# Shaping a minibinder against a Flavobacterium intein

Our starting design is an 82-residue minibinder that lays a long helix across its target, an intein from Flavobacterium, with a pair of strands and their connecting loop resting alongside. All structures and binding effects here are predicted by computation, not measured in a laboratory.

The target, possibly one domain of the protein: MDSTIKRNAKHTMKQLLYLFTILFFNQLYSQTVVVQTIYKSIPPQEFSLEKNDFIFDTKEGTLLKKNTQDNIENKYYIEFKKEFYDENNNFYFVEYKTDFKKHNQNSGKKSDIGIFSIMYDKKDGTVLTVVLNFLEADSPALYLTEKGEESPKVKSLFE

The starting design: DEDDEDDEDDEDDKEYRRLMRKMKRFFLKHADLLEALFKKHYKKKIKESGEDPDDYEYEFEIIDFGDPDGFAWPVLQVKKKQ

Computed backbone of the complex, before any changes:
């Protein structure tokens, strides 16, 4: 009974209002983030042209990587892990990791297990870099946007 | 009371920490390579824009947060000389 919301009309209305407010904020945090990159390096390889769309969908818990030149897609199951702020350079970092439960319920491929990281310029929300670090890869893959020219502005998931 | 989920979470956390250490180790071990790759890329871009890469200063850094999970990140900043 103590865990049950009491049915007083005035208190019930306040409780419903709080619930709507919480749901509204959760909807704002469940945004899709699209990052367009134009250069790729898997060190020691030099950066070369490879256009990719990275679609981070925090509501579905997925990352879709689409090579826009050949339309090959890769889908990863992700969950938020950490965020970091570098005050000296005003860089903001968001780190996702493989959501092992969803991953195992779908493909379960070890080659898809990894860390998926984004670096933002915190001042304007522009994404500068995406890094994919896979368990079975020897080197992280580095993907660059072209800051201030062709990269779309991206809202922060954590404002 | 959900031992299987606890065991699965422990294994997931172990894999996450392994991946973080691997990434940090790679960036720190290959900092000179990464600096060269980033500098070459940006100098090429400056030249393609019709400017002289020698008119710019390049500051490379591996940002290390000192986090127990071992997060580190390579950054190149490019500034025009005064």
């Amino acid at each position: 009974m103590d865990s049950t919301i009491k049915r007083n009309a005035k208190h019930t209305m306040k409780q419903l209002l709080y619930l709507f407010t919480i749901l509204f904020f959760n909807q704002l945090y469940s945004q899709t983030v699209v990052v367009q990159t134009i250069y790729k390096s898997i060190p020691p390889q030099e950066f070369s042209l490879e256009k990719n769309d990275f679609i981070f969908d925090t509501k579905e818990g997925t990352l879709l990587k689409k090579n826009t030149q050949d339309n090959i897609e890769n889908k990863y199951y992700i969950e938020f892990k950490k965020e970091f702020y570098d005050e000296n350079n005003n860089f903001y970092f968001v780190e996702y990791k493989t959501d092992f439960k969803k991953h195992n319920q779908n493909s379960g491929k070890k080659s898809d297990i990894g860390i998926f990281s984004i670096m933002y310029d915190k001042k304007d929300g522009t994404v500068l870099t995406v890094v994919l670090n896979f368990l079975e890869a020897d080197s992280p893959a580095l993907y660059l946007t072209e800051k201030g020219e062709e990269s779309p502005k991206v809202k922060s998931l954590f404002e | 009371d959900e031992d299987d989920e606890d065991d699965e979470d422990d294994e997931d956390d172990k894999e996450y920490r392994r991946l973080m250490r691997k990434m940090k180790r790679f960036f720190l071990k290959h900092a000179d390579l990464l600096e060269a790759l980033f500098k070459k890329h940006y100098k090429k871009k400056i030249k393609e824009s019709g400017e002289d890469p020698d008119d710019y200063e390049y500051e490379f850094e591996i940002i290390d947060f000192g986090d127990p999970d071992g997060f580190a990140w390579p950054v190149l900043q490019v500034k025009k000389k005064q």

The helix runs from the target's Phe100, past Leu135 and Pro140, to Phe47. The strands and loop cover the target's sheet around Phe93 and Met119. We make substitutions only in the binder, comparing each variant with the template, the best design so far.

## Glutamine in place of Met20, methionine in place of Phe26

This variant ranks far lower than the template. Gln20 stays against the target's Ile115 and hydrogen-bonds to Glu95. Met26 keeps the target's Ser139 and Pro140 but trades Pro43 for Asp138. Aromatic rings sit well against prolines, so losing this one may hurt, though we cannot separate the two changes.

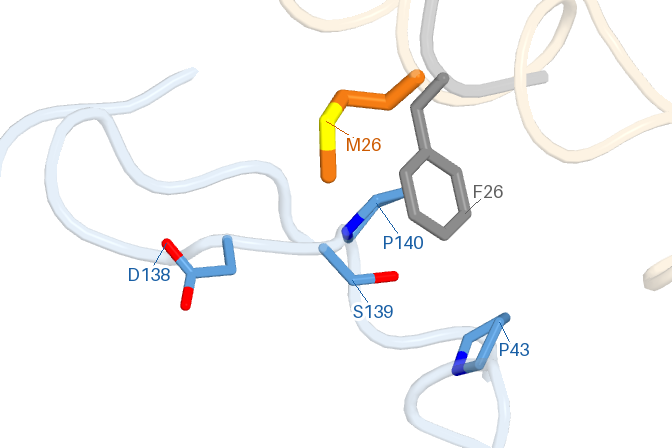
Methionine in place of Phe26 near Pro43, Ser139 and Pro140, with the old side chain gray, the new one orange and target residues blue. Dashes in these pictures mark polar contacts in a single prediction; only those that persist from model to model count as bonds in the text.

## Isoleucine in place of Trp73

The ranking falls. On the binder's second strand, tryptophan spreads over the target's Phe93, Ser117, Met119, Thr129 and Val131. Isoleucine lets go of Ser117 and Thr129, although the binder's Phe71 picks up the former. A branched chain probably covers this sheet less well than a flat ring.

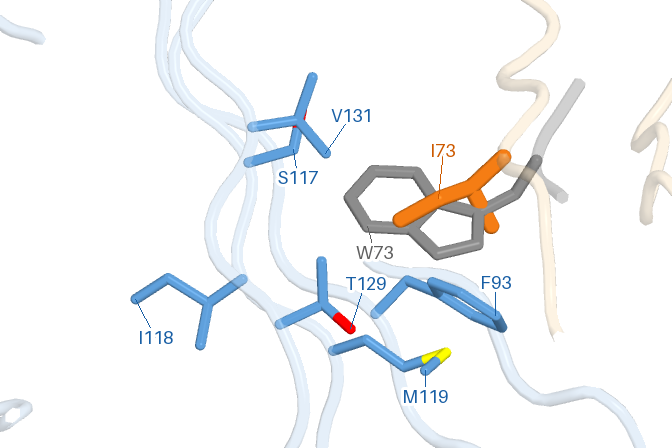
Isoleucine in place of Trp73, with the target's Phe93, Ser117, Met119 and Thr129.

## Histidine in place of Phe26, glutamate in place of Asp67

Together these rank far lower. His26 hydrogen-bonds to the target's Ser139 and the Asp138 backbone, but loses Pro43. Loop position 67 has no lasting hold on the target with either side chain. Suspicion therefore falls on the smaller, polar ring, without proof.

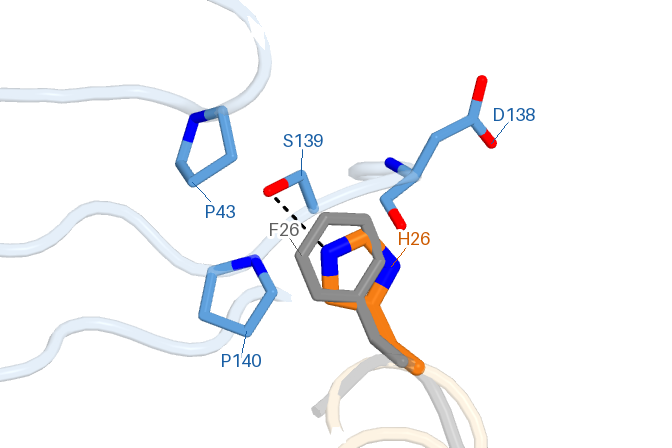
Histidine in place of Phe26, with the target's Pro43, Asp138, Ser139 and Pro140.

## Arginine in place of Lys22

The variant ranks about level, so we keep lysine. Both helix side chains donate hydrogen bonds to the target's backbone at Phe134, Leu135 and Ala137. Arginine also leans against Leu135, to no evident benefit.

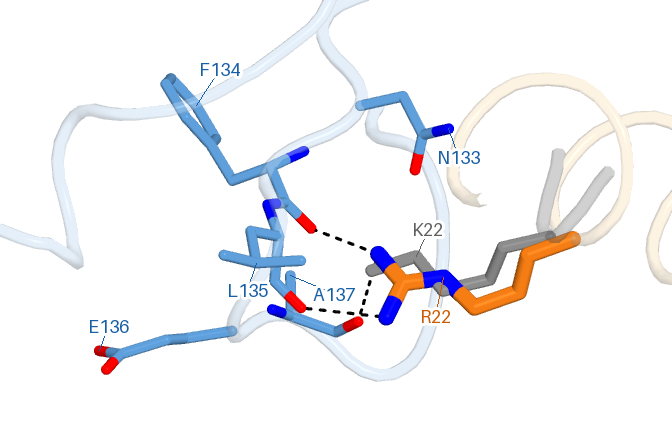
Arginine in place of Lys22, beside the target's Phe134, Leu135 and Ala137.

## Lysine in place of Glu15, glutamine in place of Met23

This pair ranks higher and becomes the template. Lys15 stays against the target's Leu135 and exchanges Phe100 for Ile113. Where methionine simply touches the target's Asn133, Gln23 hydrogen-bonds to it. Nearby, the binder's Leu19 loses its backbone hydrogen bond to Asn133 but settles against that residue and Phe134. Matching amide to amide plausibly helps, but either substitution could be responsible.

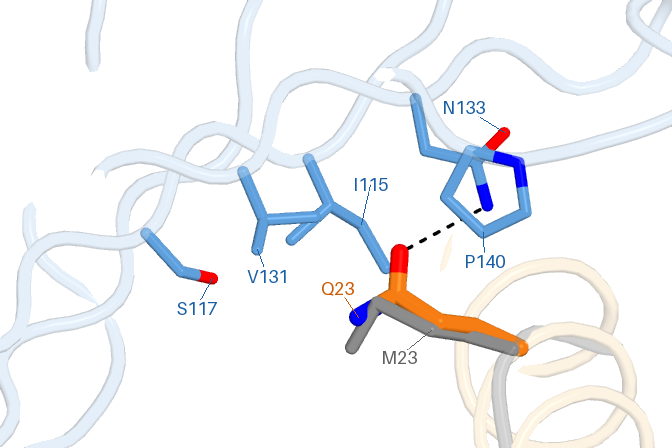
Glutamine in place of Met23, with the target's Ile115, Val131 and Asn133.

## Methionine in place of Phe38, asparagine in place of Lys45

The ranking is essentially unchanged, and the template stands. Late in the helix, Met38 keeps the target's Phe47 but loses Leu142, while Asn45 only grazes Tyr39, lysine's hydrogen-bond partner. Gains elsewhere, including a salt bridge from the binder's Asp12 to the target's Lys97, may compensate.

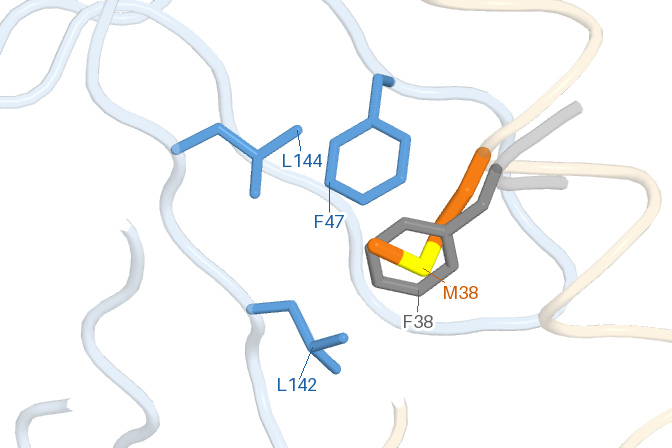
Methionine in place of Phe38, near the target's Phe47, Leu142 and Leu144.

## Tryptophan in place of Leu34, tyrosine in place of Asp69

Here the variant ranks far lower. Trp34 retains the target's Pro43 and reaches Leu142, which the binder's Phe27 loses. In the loop, Tyr69 gives up a backbone hydrogen bond to the target's Lys82. Crowding in the helix or a loosened loop could each explain the drop.

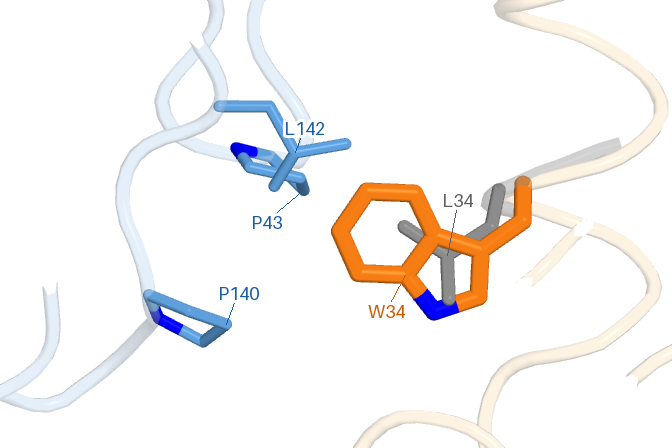
Tryptophan in place of Leu34, with the target's Pro43, Pro140 and Leu142.

## Proline in place of Leu37

Proline ranks lower. Leucine nestles against the target's Pro43, Pro44 and Glu46, whereas proline touches only Phe47. Lacking a backbone amide hydrogen, it probably strains the helix too.

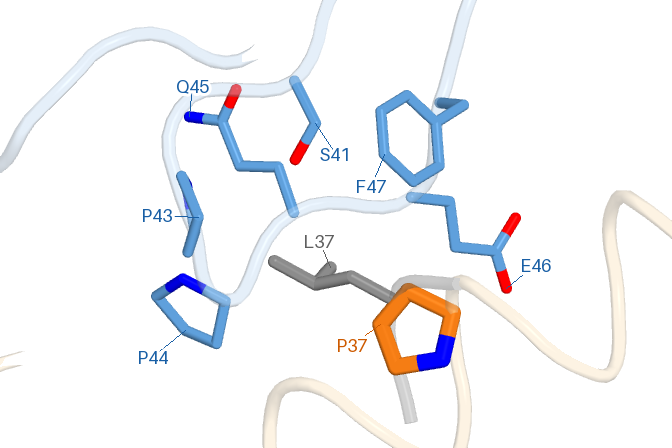
Proline in place of Leu37, beside the target's stretch from Pro43 to Phe47.

## Phenylalanine in place of Trp73

This variant ranks higher, and we carry it forward as the template. Phenylalanine covers the same target residues as tryptophan, Ile118 included, giving up a hydrogen bond to Thr129. The binder's Ile63 and Val75 now reach the target's Phe93, and Phe27 reaches Val131. Recalling isoleucine, we can infer that the site prefers a flat ring, with a compact one letting its neighbours close in.

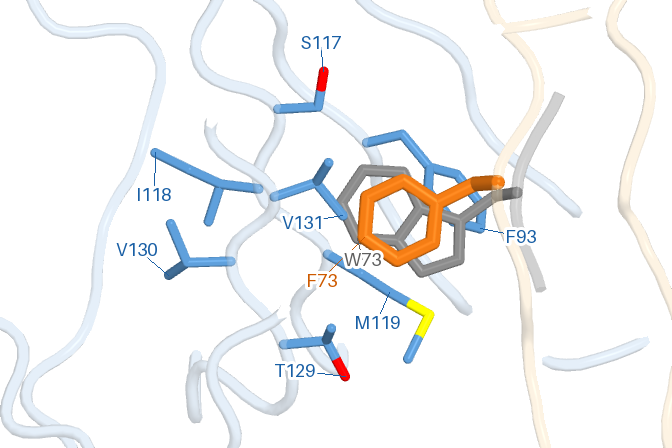
Phenylalanine in place of Trp73, over the target's Phe93, Ile118, Met119 and Thr129.

## Lysine in place of Leu19, tyrosine in place of Lys45

The combination ranks far lower. Leu19 sits among the target's Ile113, Gly114, Ile115, Phe134 and Leu135. Lysine loses Ile113 and Gly114, and hydrogen-bonds to the backbone of Phe134 and Ala137. Tyr45 leaves the target's Tyr39 and turns a salt bridge with Glu146 into a hydrogen bond. A charge in leucine's greasy niche is the likelier cause, though it is not tested alone.

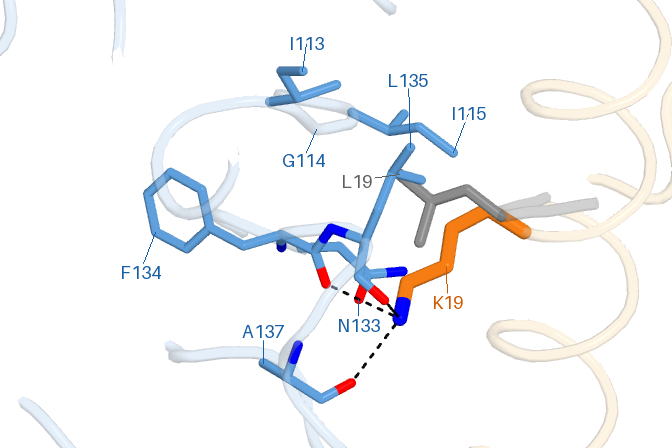
Lysine in place of Leu19, among the target's Ile113, Ile115, Phe134 and Leu135.

## Glutamate in place of Tyr16

Glutamate ranks lower, despite forming salt bridges with the target's Lys81 and Lys97. From early in the helix, tyrosine touches those lysines, reaches Ile113 and Ile115, and hydrogen-bonds to Glu95. Exposed charge pairs apparently cannot replace that reach.

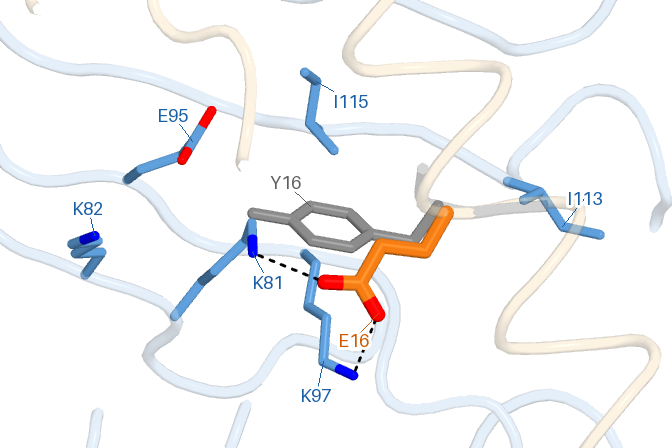
Glutamate in place of Tyr16, with the target's Lys81, Glu95, Lys97 and Ile115.

## Phenylalanine in place of Leu28, arginine in place of Lys47

We see a comparable ranking and retain the template. Neither helix position engages the target before or after, which probably explains the indifference.

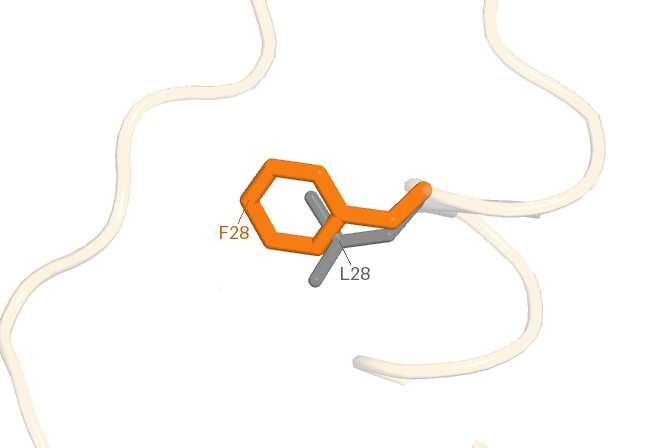
Phenylalanine in place of Leu28, with no target residue near enough to draw.

## Tryptophan in place of Phe26

Tryptophan ranks about the same and is not adopted. It preserves the contacts with the target's Pro43, Ser139 and Pro140. Methionine and histidine both lose Pro43, so a large aromatic ring spanning the prolines seems to be what counts.

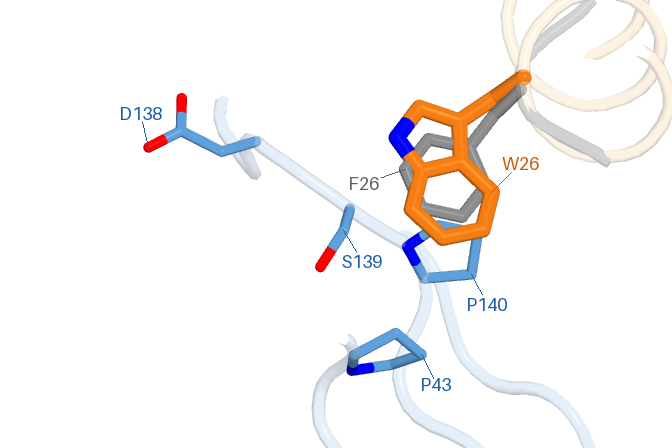
Tryptophan in place of Phe26, with the target's Pro43, Ser139 and Pro140.

## Threonine in place of Tyr16, valine in place of Leu34

With these, the variant ranks lower. Thr16 keeps the target's Lys81 and Lys97 but loses Glu95, Ile113 and Ile115, much as glutamate does. Val34 leaves the target's Pro43 and only brushes Leu142. Both side chains are shorter and less suited to helices, so both may contribute.

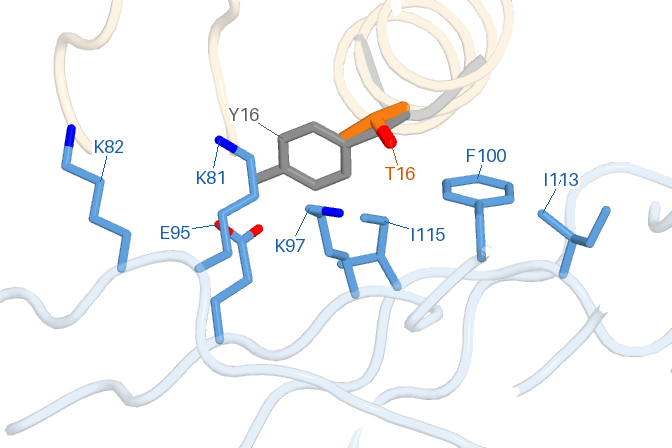
Threonine in place of Tyr16, near the target's Lys81, Lys97, Ile113 and Ile115.

## Glutamate in place of Val75

The ranking holds steady, and valine stays. On the second strand, glutamate keeps the target's Phe91 and Met119, loses Phe93 and hydrogen-bonds to Asn89. That bond may offset the lost packing and the repulsion from the target's nearby Asp86.

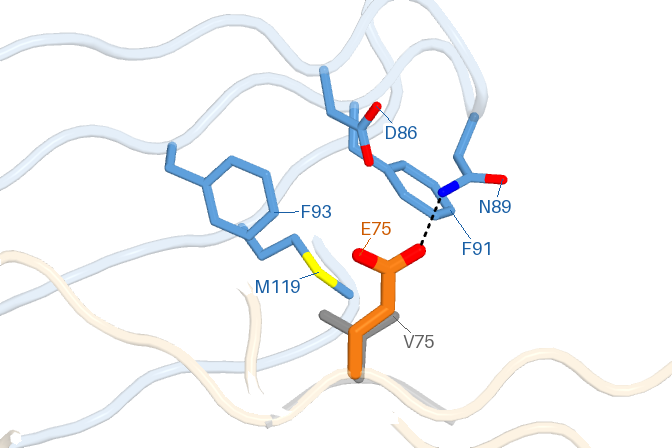
Glutamate in place of Val75, with the target's Asp86, Asn89, Phe91 and Met119.

## The resulting design and what the target wants

Our best design carries Lys15, Gln23 and Phe73. It ranks far higher than the start, with a confidently predicted interface.

Its sequence: DEDDEDDEDDEDDKKYRRLMRKQKRFFLKHADLLEALFKKHYKKKIKESGEDPDDYEYEFEIIDFGDPDGFAFPVLQVKKKQ

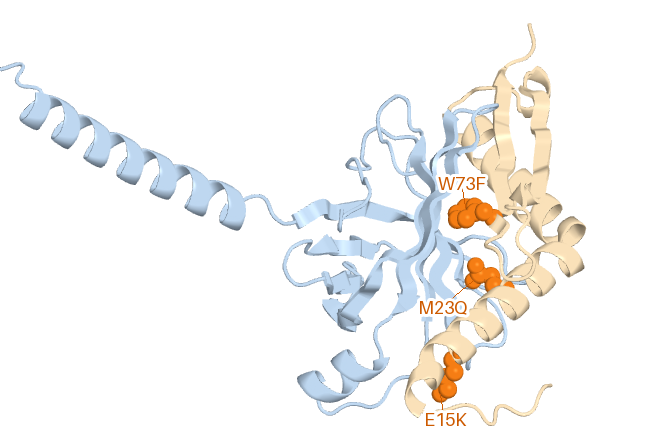
The whole complex, with the target pale blue, the binder pale orange and side chains that differ from the start as orange spheres.

Over the target's sheet, the predictions favor a compact aromatic at binder position 73. Along the helix, they favor tyrosine at 16 to reach the target's Glu95 and isoleucines, and leucine at 37 against its Pro43 and Pro44. Evidence from paired substitutions also points to leucine at 19 and 34, phenylalanine or tryptophan at 26, and lysine at 15 together with glutamine at 23. Lysine or arginine serves at 22, while 28, 38, 47 and 75 tolerate the changes tried.

The predictions argue against proline at 37, isoleucine at 73, and giving up hydrophobic coverage at 16, 19 or 26 for new hydrogen bonds or salt bridges.